# Minibinder design against a Chitinophaga response regulator receiver domain-containing protein

Target sequence: MKHTILHADDDTMFSRMVKLVLEQGGFEVHNAYDGESAWMLFNKMSFDSCLLDIRMPGLNGIDLGERIRNADKEVPIIYLSGEDPVLVEKEVFGRGGGNGYVSKSFRMKDLKTLLNKHLDIHQKQFKKWI

Starting binder sequence: MSAEAAKDFMEEMLIRLVEGRPPPSEEELERFRRLVRDIKSDGDPLGISDSARRLFEDFAALLLA

The predicted pose of the binder on its target:
Amino acid sequence: MKHTILHADDDTMFSRMVKLVLEQGGFEVHNAYDGESAWMLFNKMSFDSCLLDIRMPGLNGIDLGERIRNADKEVPIIYLSGEDPVLVEKEVFGRGGGNGYVSKSFRMKDLKTLLNKHLDIHQKQFKKWI
Amino acid sequence: MSAEAAKDFMEEMLIRLVEGRPPPSEEELERFRRLVRDIKSDGDPLGISDSARRLFEDFAALLLA
Repeated sequence: MKHTILHADDDTMFSRMVKLVLEQGGFEVHNAYDGESAWMLFNKMSFDSCLLDIRMPGLNGIDLGERIRNADKEVPIIYLSGEDPVLVEKEVFGRGGGNGYVSKSFRMKDLKTLLNKHLDIHQKQFKKWI
Repeated sequence: MSAEAAKDFMEEMLIRLVEGRPPPSEEELERFRRLVRDIKSDGDPLGISDSARRLFEDFAALLLA
């Protein structure tokens, strides 16, 4: 069974790149390009984890994370952001219900390490990917 | 080509290289390699975020190897 990821981010090119990269690693990725669409997908499907951008128009990532956490106390939520961690850390791990925070400055190979760290993903799967 | 058309080509080529269907022609591969070089030197004209550009460069390098 593939690990299924909800990725919420309004940067469509970034989201498409992340999907292509992660699906090479055996993940199943569903992109939503705004918070409301992401919320609708979360309620329509089952996800093993969520990757949330903080800055999205309308329902932002922290608001989305709060809704997800109210609905599911256990699903891993990883925030992706270009923001300085100091500026957003309290909301991410507080109201946002986050399990991890990742700067968007990463490279493709760093994504393997970040996912392994926050999502309890088997190292064997990442070795095949790389 | 327009910035939007270039972004569509970038994504289409990555998908085709991943799936192998239809395989890119040598002409398409050469255009794609040129686009990869151009983005490395200046990504701003296409309106691609730094985050997207970095992933694109790494993924393209892997697939073209």

All structures here were computed, and every effect on binding is a prediction rather than a measurement.

## Helix 3 and the target's loops

Trial 1 made the changes R54->Q and L62->F in helix 3 of the starting binder, the initial template. R54 had hydrogen-bonded to the backbone of target K104 and S105 and rested against S105 and R107, while L62 only grazed target M108. The predicted grip loosened sharply. The variant could not be placed reliably on the target, possibly because glutamine fell short of the backbone that arginine had reached.

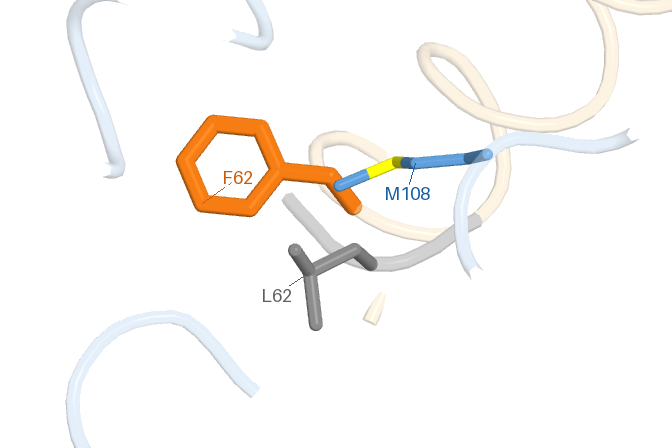
L62->F near target M108, overlaid on the template's pose, with the old side chain gray, the new one orange and the target blue. The close-ups each come from a single predicted structure, whose polar contacts are dashed; a bond that most other predictions lack is treated as absent in the text.

Trial 2 paired V18->F, at a helix 1 valine touching target Q24, with R54->S, at the arginine that held the target's loop. Binding was expected to be greatly diminished. No dependable complex emerged, and either serine's short reach or phenylalanine's bulk could have been responsible.

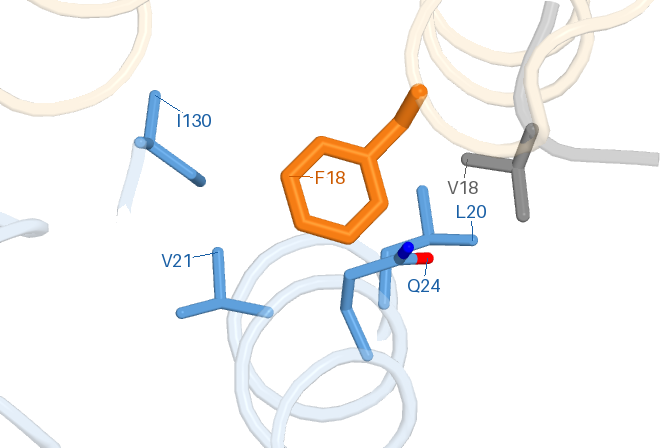
Binder V18->F with target L20, V21, Q24 and I130.

Trial 3 combined S49->H and A52->W. S49, in a binder loop, had hydrogen-bonded to target D11, and A52 of helix 3 had sat against target M13 and F14. The variant was predicted to lose much of its affinity. Its position was uncertain, suggesting too little room for one or both rings.

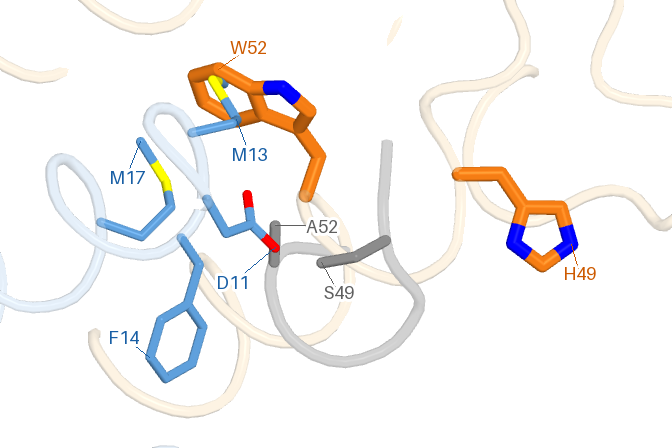
S49->H and A52->W on the template's pose, with target D11, M13, F14 and M17.

## Both helices across the target's nonpolar face

Trial 4 introduced L14->F and S51->Y. L14 of helix 1 had contacted target M17 and L20, while S51 of helix 3 had touched target F14 and K104, hydrogen-bonding to the latter's backbone. The computed consequence for complex formation was a large loss. No clear binding arrangement remained, and either aromatic ring may have crowded the interface.

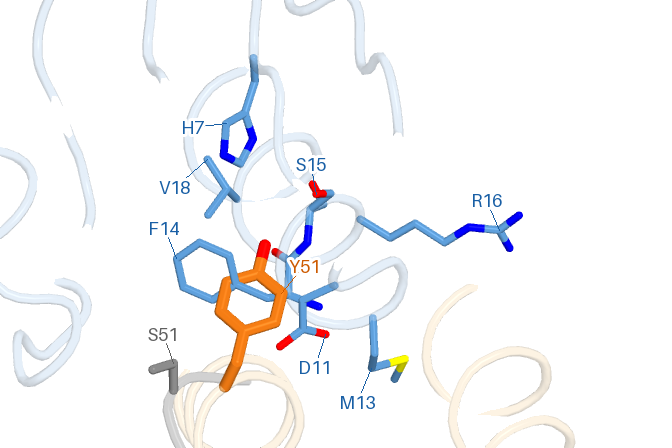
S51->Y on the template's pose, near target D11, M13 and F14.

Trial 5 tested M10->V and F59->H. M10 of helix 1 had leaned on target M13, and F59 of helix 3 had covered target L20, V21, Q24 and M108. The modeled grip became far looser. The complex was poorly defined, perhaps because polar histidine suited that greasy patch badly or valine lacked methionine's reach.

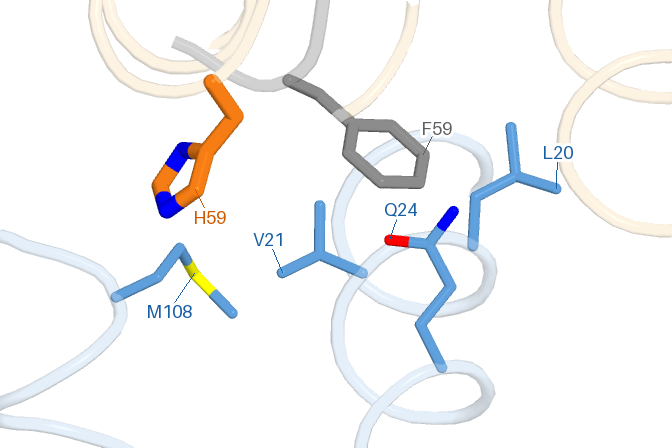
F59->H among target L20, V21, Q24 and M108.

Trial 6 made M10->Q, at the methionine beside target M13, and R54->E, at the arginine bonded to the target's K104 and S105 backbone. Much weaker binding was expected. No trustworthy placement was found. Glutamate cannot donate arginine's hydrogen bonds, a plausible cause, although the added polarity at position 10 may also have mattered.

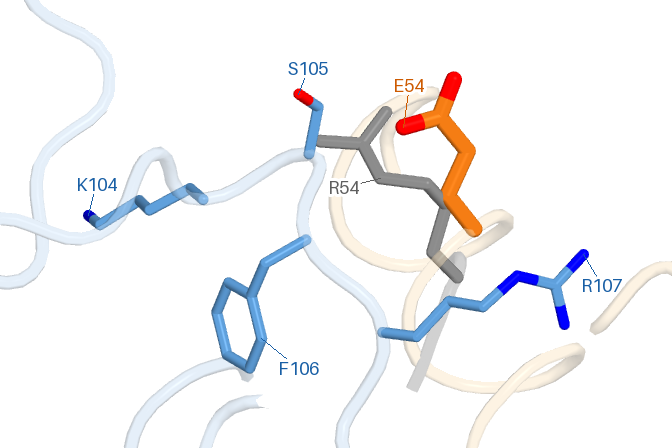
R54->E beside target K104, S105, F106 and R107.

Trial 7 applied S51->R and R54->F to binder residues that had both hydrogen-bonded to the backbone of target K104. Predicted affinity fell steeply. The variant had no settled position. Phenylalanine's side chain could not replace those bonds, and the new arginine may have been cramped or repelled by target K104.

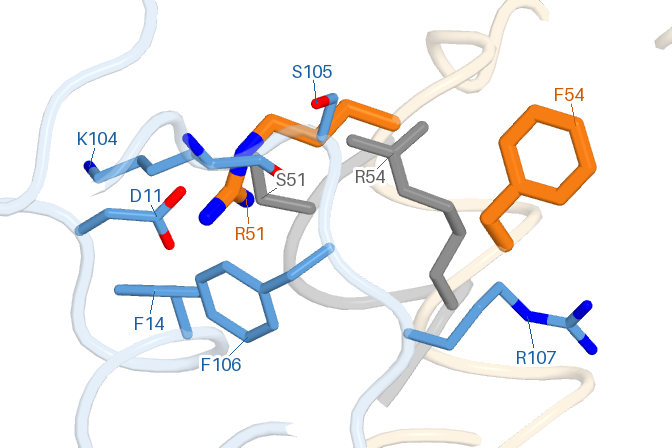
S51->R and R54->F with target D11, F14 and K104 through R107.

Trial 8 joined K7->R in helix 1 to F56->D in helix 3. K7 had only brushed target M13, whereas F56 had pressed against target M17. For complex formation, the prediction was a loss. The new contacts could not be read reliably, but placing a carboxylate against methionine seemed a likelier cause than exchanging one positive side chain for another.

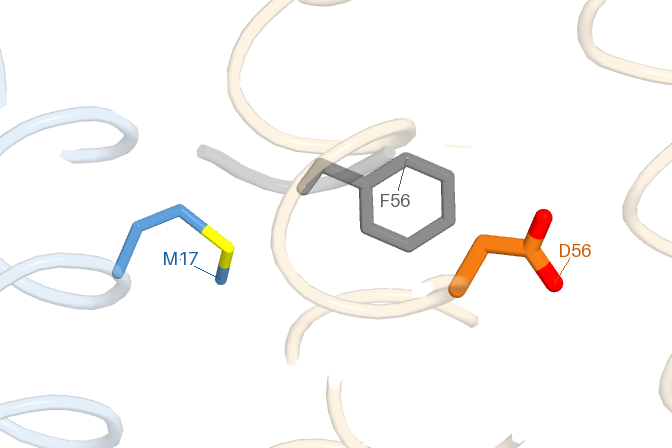
F56->D on the template's pose, next to target M17.

Trial 9 made S51->F and R54->F, replacing the serine beside target F14 and K104 and the arginine along the target's loop. The computed grip slackened greatly. No convincing complex formed. Every replacement of R54 had fared poorly, which suggested that its backbone bonding mattered, though it was never changed alone.

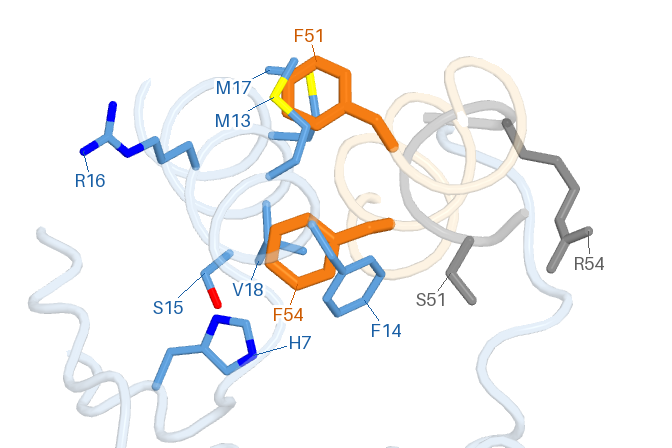
S51->F and R54->F on the template's pose, near target M13, F14 and M17.

## Around target F14, R16 and M17

Trial 10 made E11->L and I15->V in helix 1, with the starting binder still the template. E11 had lain against target R16 in a salt bridge, and I15 had touched target L20. Binding was expected to be greatly improved, and the variant became the template. L11 lay against target M13 as well as R16, while V15 kept the contact with target L20. Wider nonpolar packing probably outweighed the salt bridge, although the two changes were not separated.

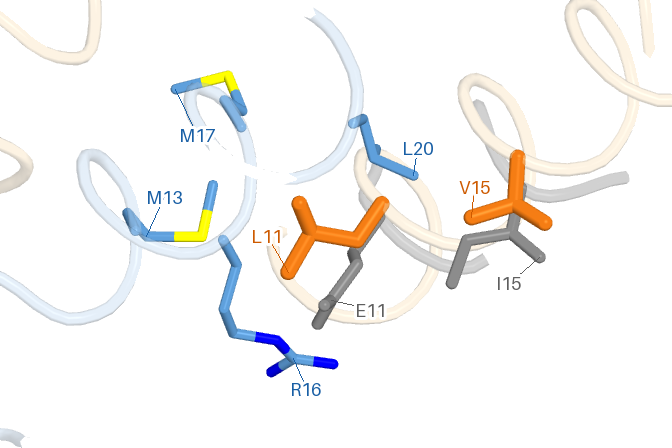
E11->L and I15->V with target M13, R16, M17 and L20.

Trial 11 introduced F56->L and F59->M. In the template, F56 had met target M17, and F59 had met target L20, V21 and M108. The variant was predicted to gain affinity, and both changes were carried forward. The new residues preserved those contacts, M59 also reached target M17, and binder D8 gained a salt bridge with target R16. Slimmer, more adaptable side chains may have let the helices settle more snugly.

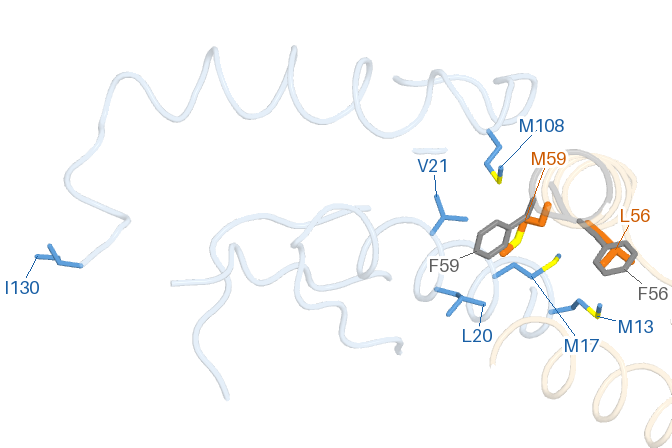
F56->L and F59->M with target M17, L20, V21 and M108.

Trial 12 combined L11->E with S51->A. L11 had rested on target M13 and R16, and S51 on target F14 and K104. The modeled effect on complex formation was a loss. E11 touched target M13 and paired with R16, but binder D8 lost its own salt bridge. Since A51 kept the serine's contacts, the glutamate was the likelier cause.

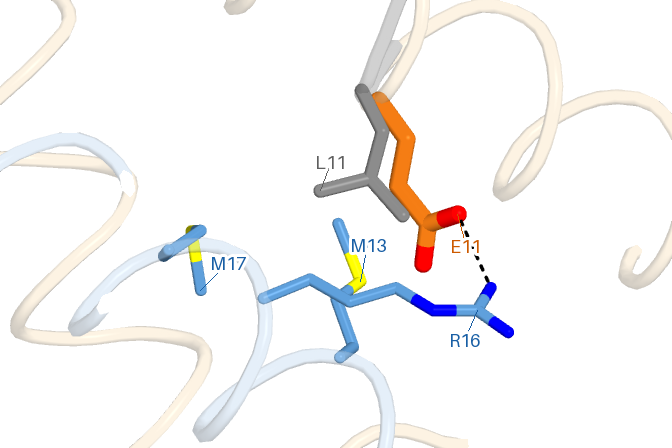
L11->E beside target M13, R16 and M17.

Trial 13 tested S51->E and A52->I. Both small residues had sat against target F14, with S51 also touching target K104. The predicted grip weakened drastically. The binder could not be positioned with confidence, as in every other trial that put a much larger side chain at either site, so crowding was a reasonable inference.

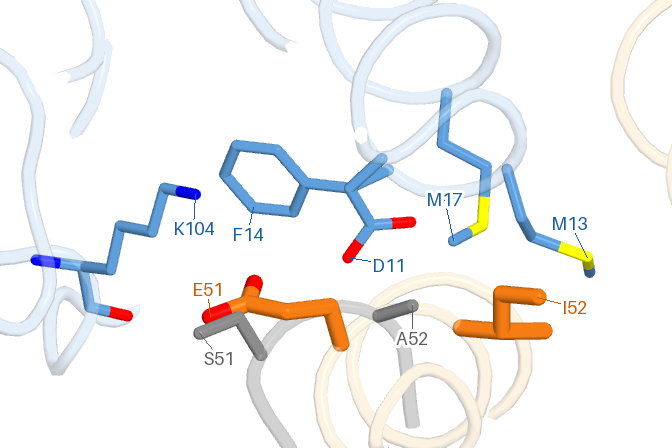
S51->E and A52->I on the template's pose, near target D11, F14 and K104.

Trial 14 paired L11->E, at the leucine on target M13 and R16, with D58->E in helix 3. D58 had formed a salt bridge with target R107, touched target M108 and hydrogen-bonded to its backbone. Binding was expected to be diminished. E58 retained those interactions, and binder L55 gained contact with target F106. E11 paired with target R16 but left M13, and binder D8 again lost its bridge. The parallel with trial 12 suggested that E11 competed with D8 for the same arginine.

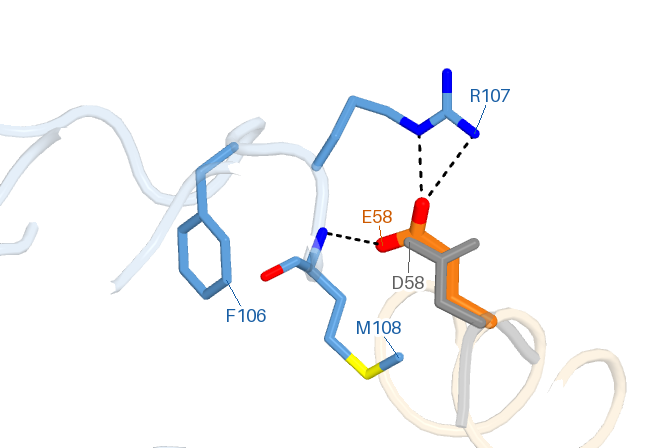
D58->E with target F106, R107 and M108.

## The binder's loop and the interface rim

Trial 15 made D8->E in helix 1 and P45->I in the binder's loop. D8 had paired with target R16, while P45 had no consistent target contact. Predicted affinity rose, and both changes entered the template. E8 kept the salt bridge and I45 made no lasting contact, so the contacts did not explain the gain. Glutamate's longer reach or an altered loop shape could have contributed.

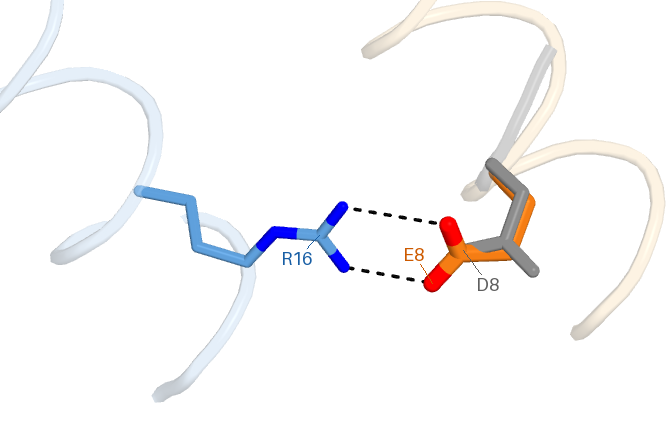
D8->E beside target R16.

Trial 16 introduced A52->S and E57->I in helix 3. A52 had touched target F14, and E57 had no stable partner on the target in this template. The computed effect on complex formation was negligible, and the template was kept. S52 hydrogen-bonded to target D11 and the backbone of target F14, while I57 found no steady partner. The new bonds may only have repaid the cost of taking a hydroxyl out of water.

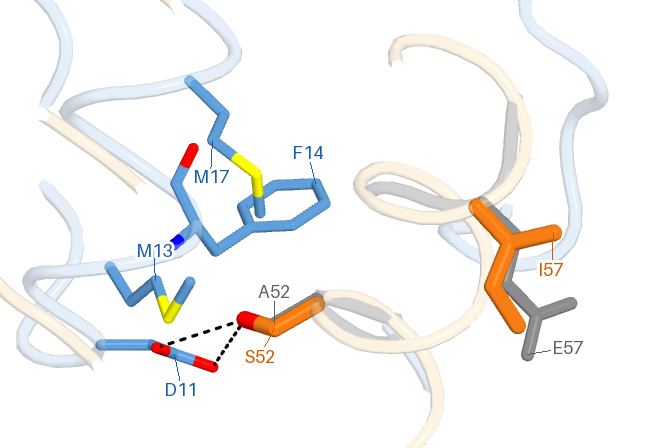
A52->S and E57->I with target D11, M13, F14 and M17.

Trial 17 combined D44->S, at a loop residue without persistent target contact, and L62->E, at a leucine that now lay against target M108. The modeled grip neither tightened nor loosened appreciably, so neither change was adopted. S44 stayed unengaged and E62 still touched target M108, perhaps through its carbon chain while its charge remained in water.

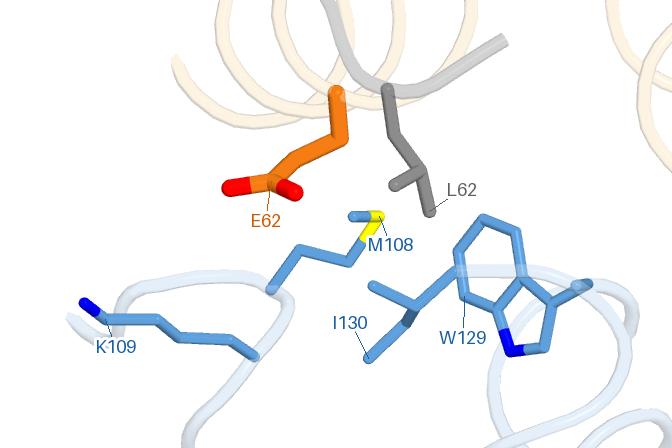
L62->E near target M108, K109, W129 and I130.

Trial 18 tested V18->N and D58->Q. Binder V18 had contacted target L20 and Q24, while D58 had paired with target R107 and bonded to the M108 backbone. Binding was expected to be severely diminished. N18 kept target Q24 but lost L20, and Q58 held on to target M108 but lost the salt bridge. The missing nonpolar contact, the missing charge or both could have accounted for the drop.

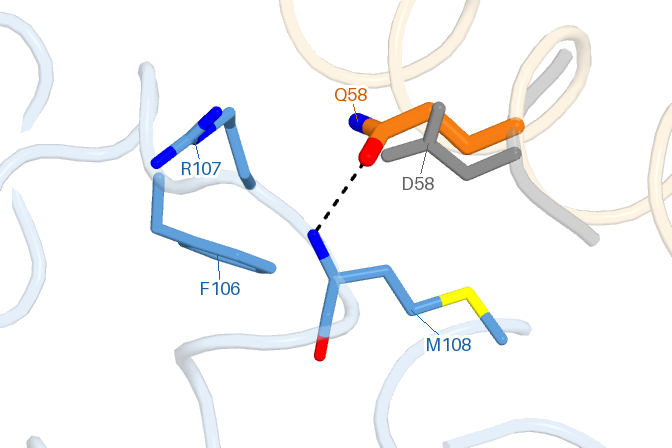
D58->Q with target F106, R107 and M108.

## The whole interface

The best design came from trial 15 and carried D8->E, E11->L, I15->V, P45->I, F56->L and F59->M. It was predicted to bind far better than the starting binder, with a confidently modeled interface.

Final binder sequence: MSAEAAKEFMLEMLVRLVEGRPPPSEEELERFRRLVRDIKSDGDILGISDSARRLLEDMAALLLA

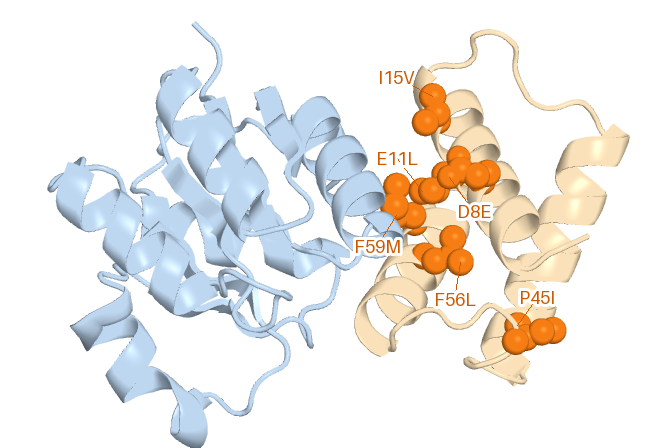
The final complex, with the target pale blue, the binder pale orange and side chains that differ from the start as orange spheres.

The predictions favored an aliphatic binder surface over target M13, F14, M17, V18, L20, V21 and M108. Helix 1 supplied M10, L11, L14, V15 and V18, and helix 3 supplied L55, L56 and M59, the last two jointly preferred to phenylalanines. Next to target F14, the favored side chains at binder positions 51 and 52 were small.

Around that core, the favored design kept polar anchors: acidic E8 and D58 for target R16 and R107, S49 for target D11, and R54 for the backbone of target K104. Binder positions 44, 57 and 62 appeared more tolerant. Although changes always came in pairs, the predictions argued against replacing R54, adding bulk at 51 or 52, restoring glutamate at 11, neutralizing D58, or putting polar side chains at binder positions 18, 56 or 59.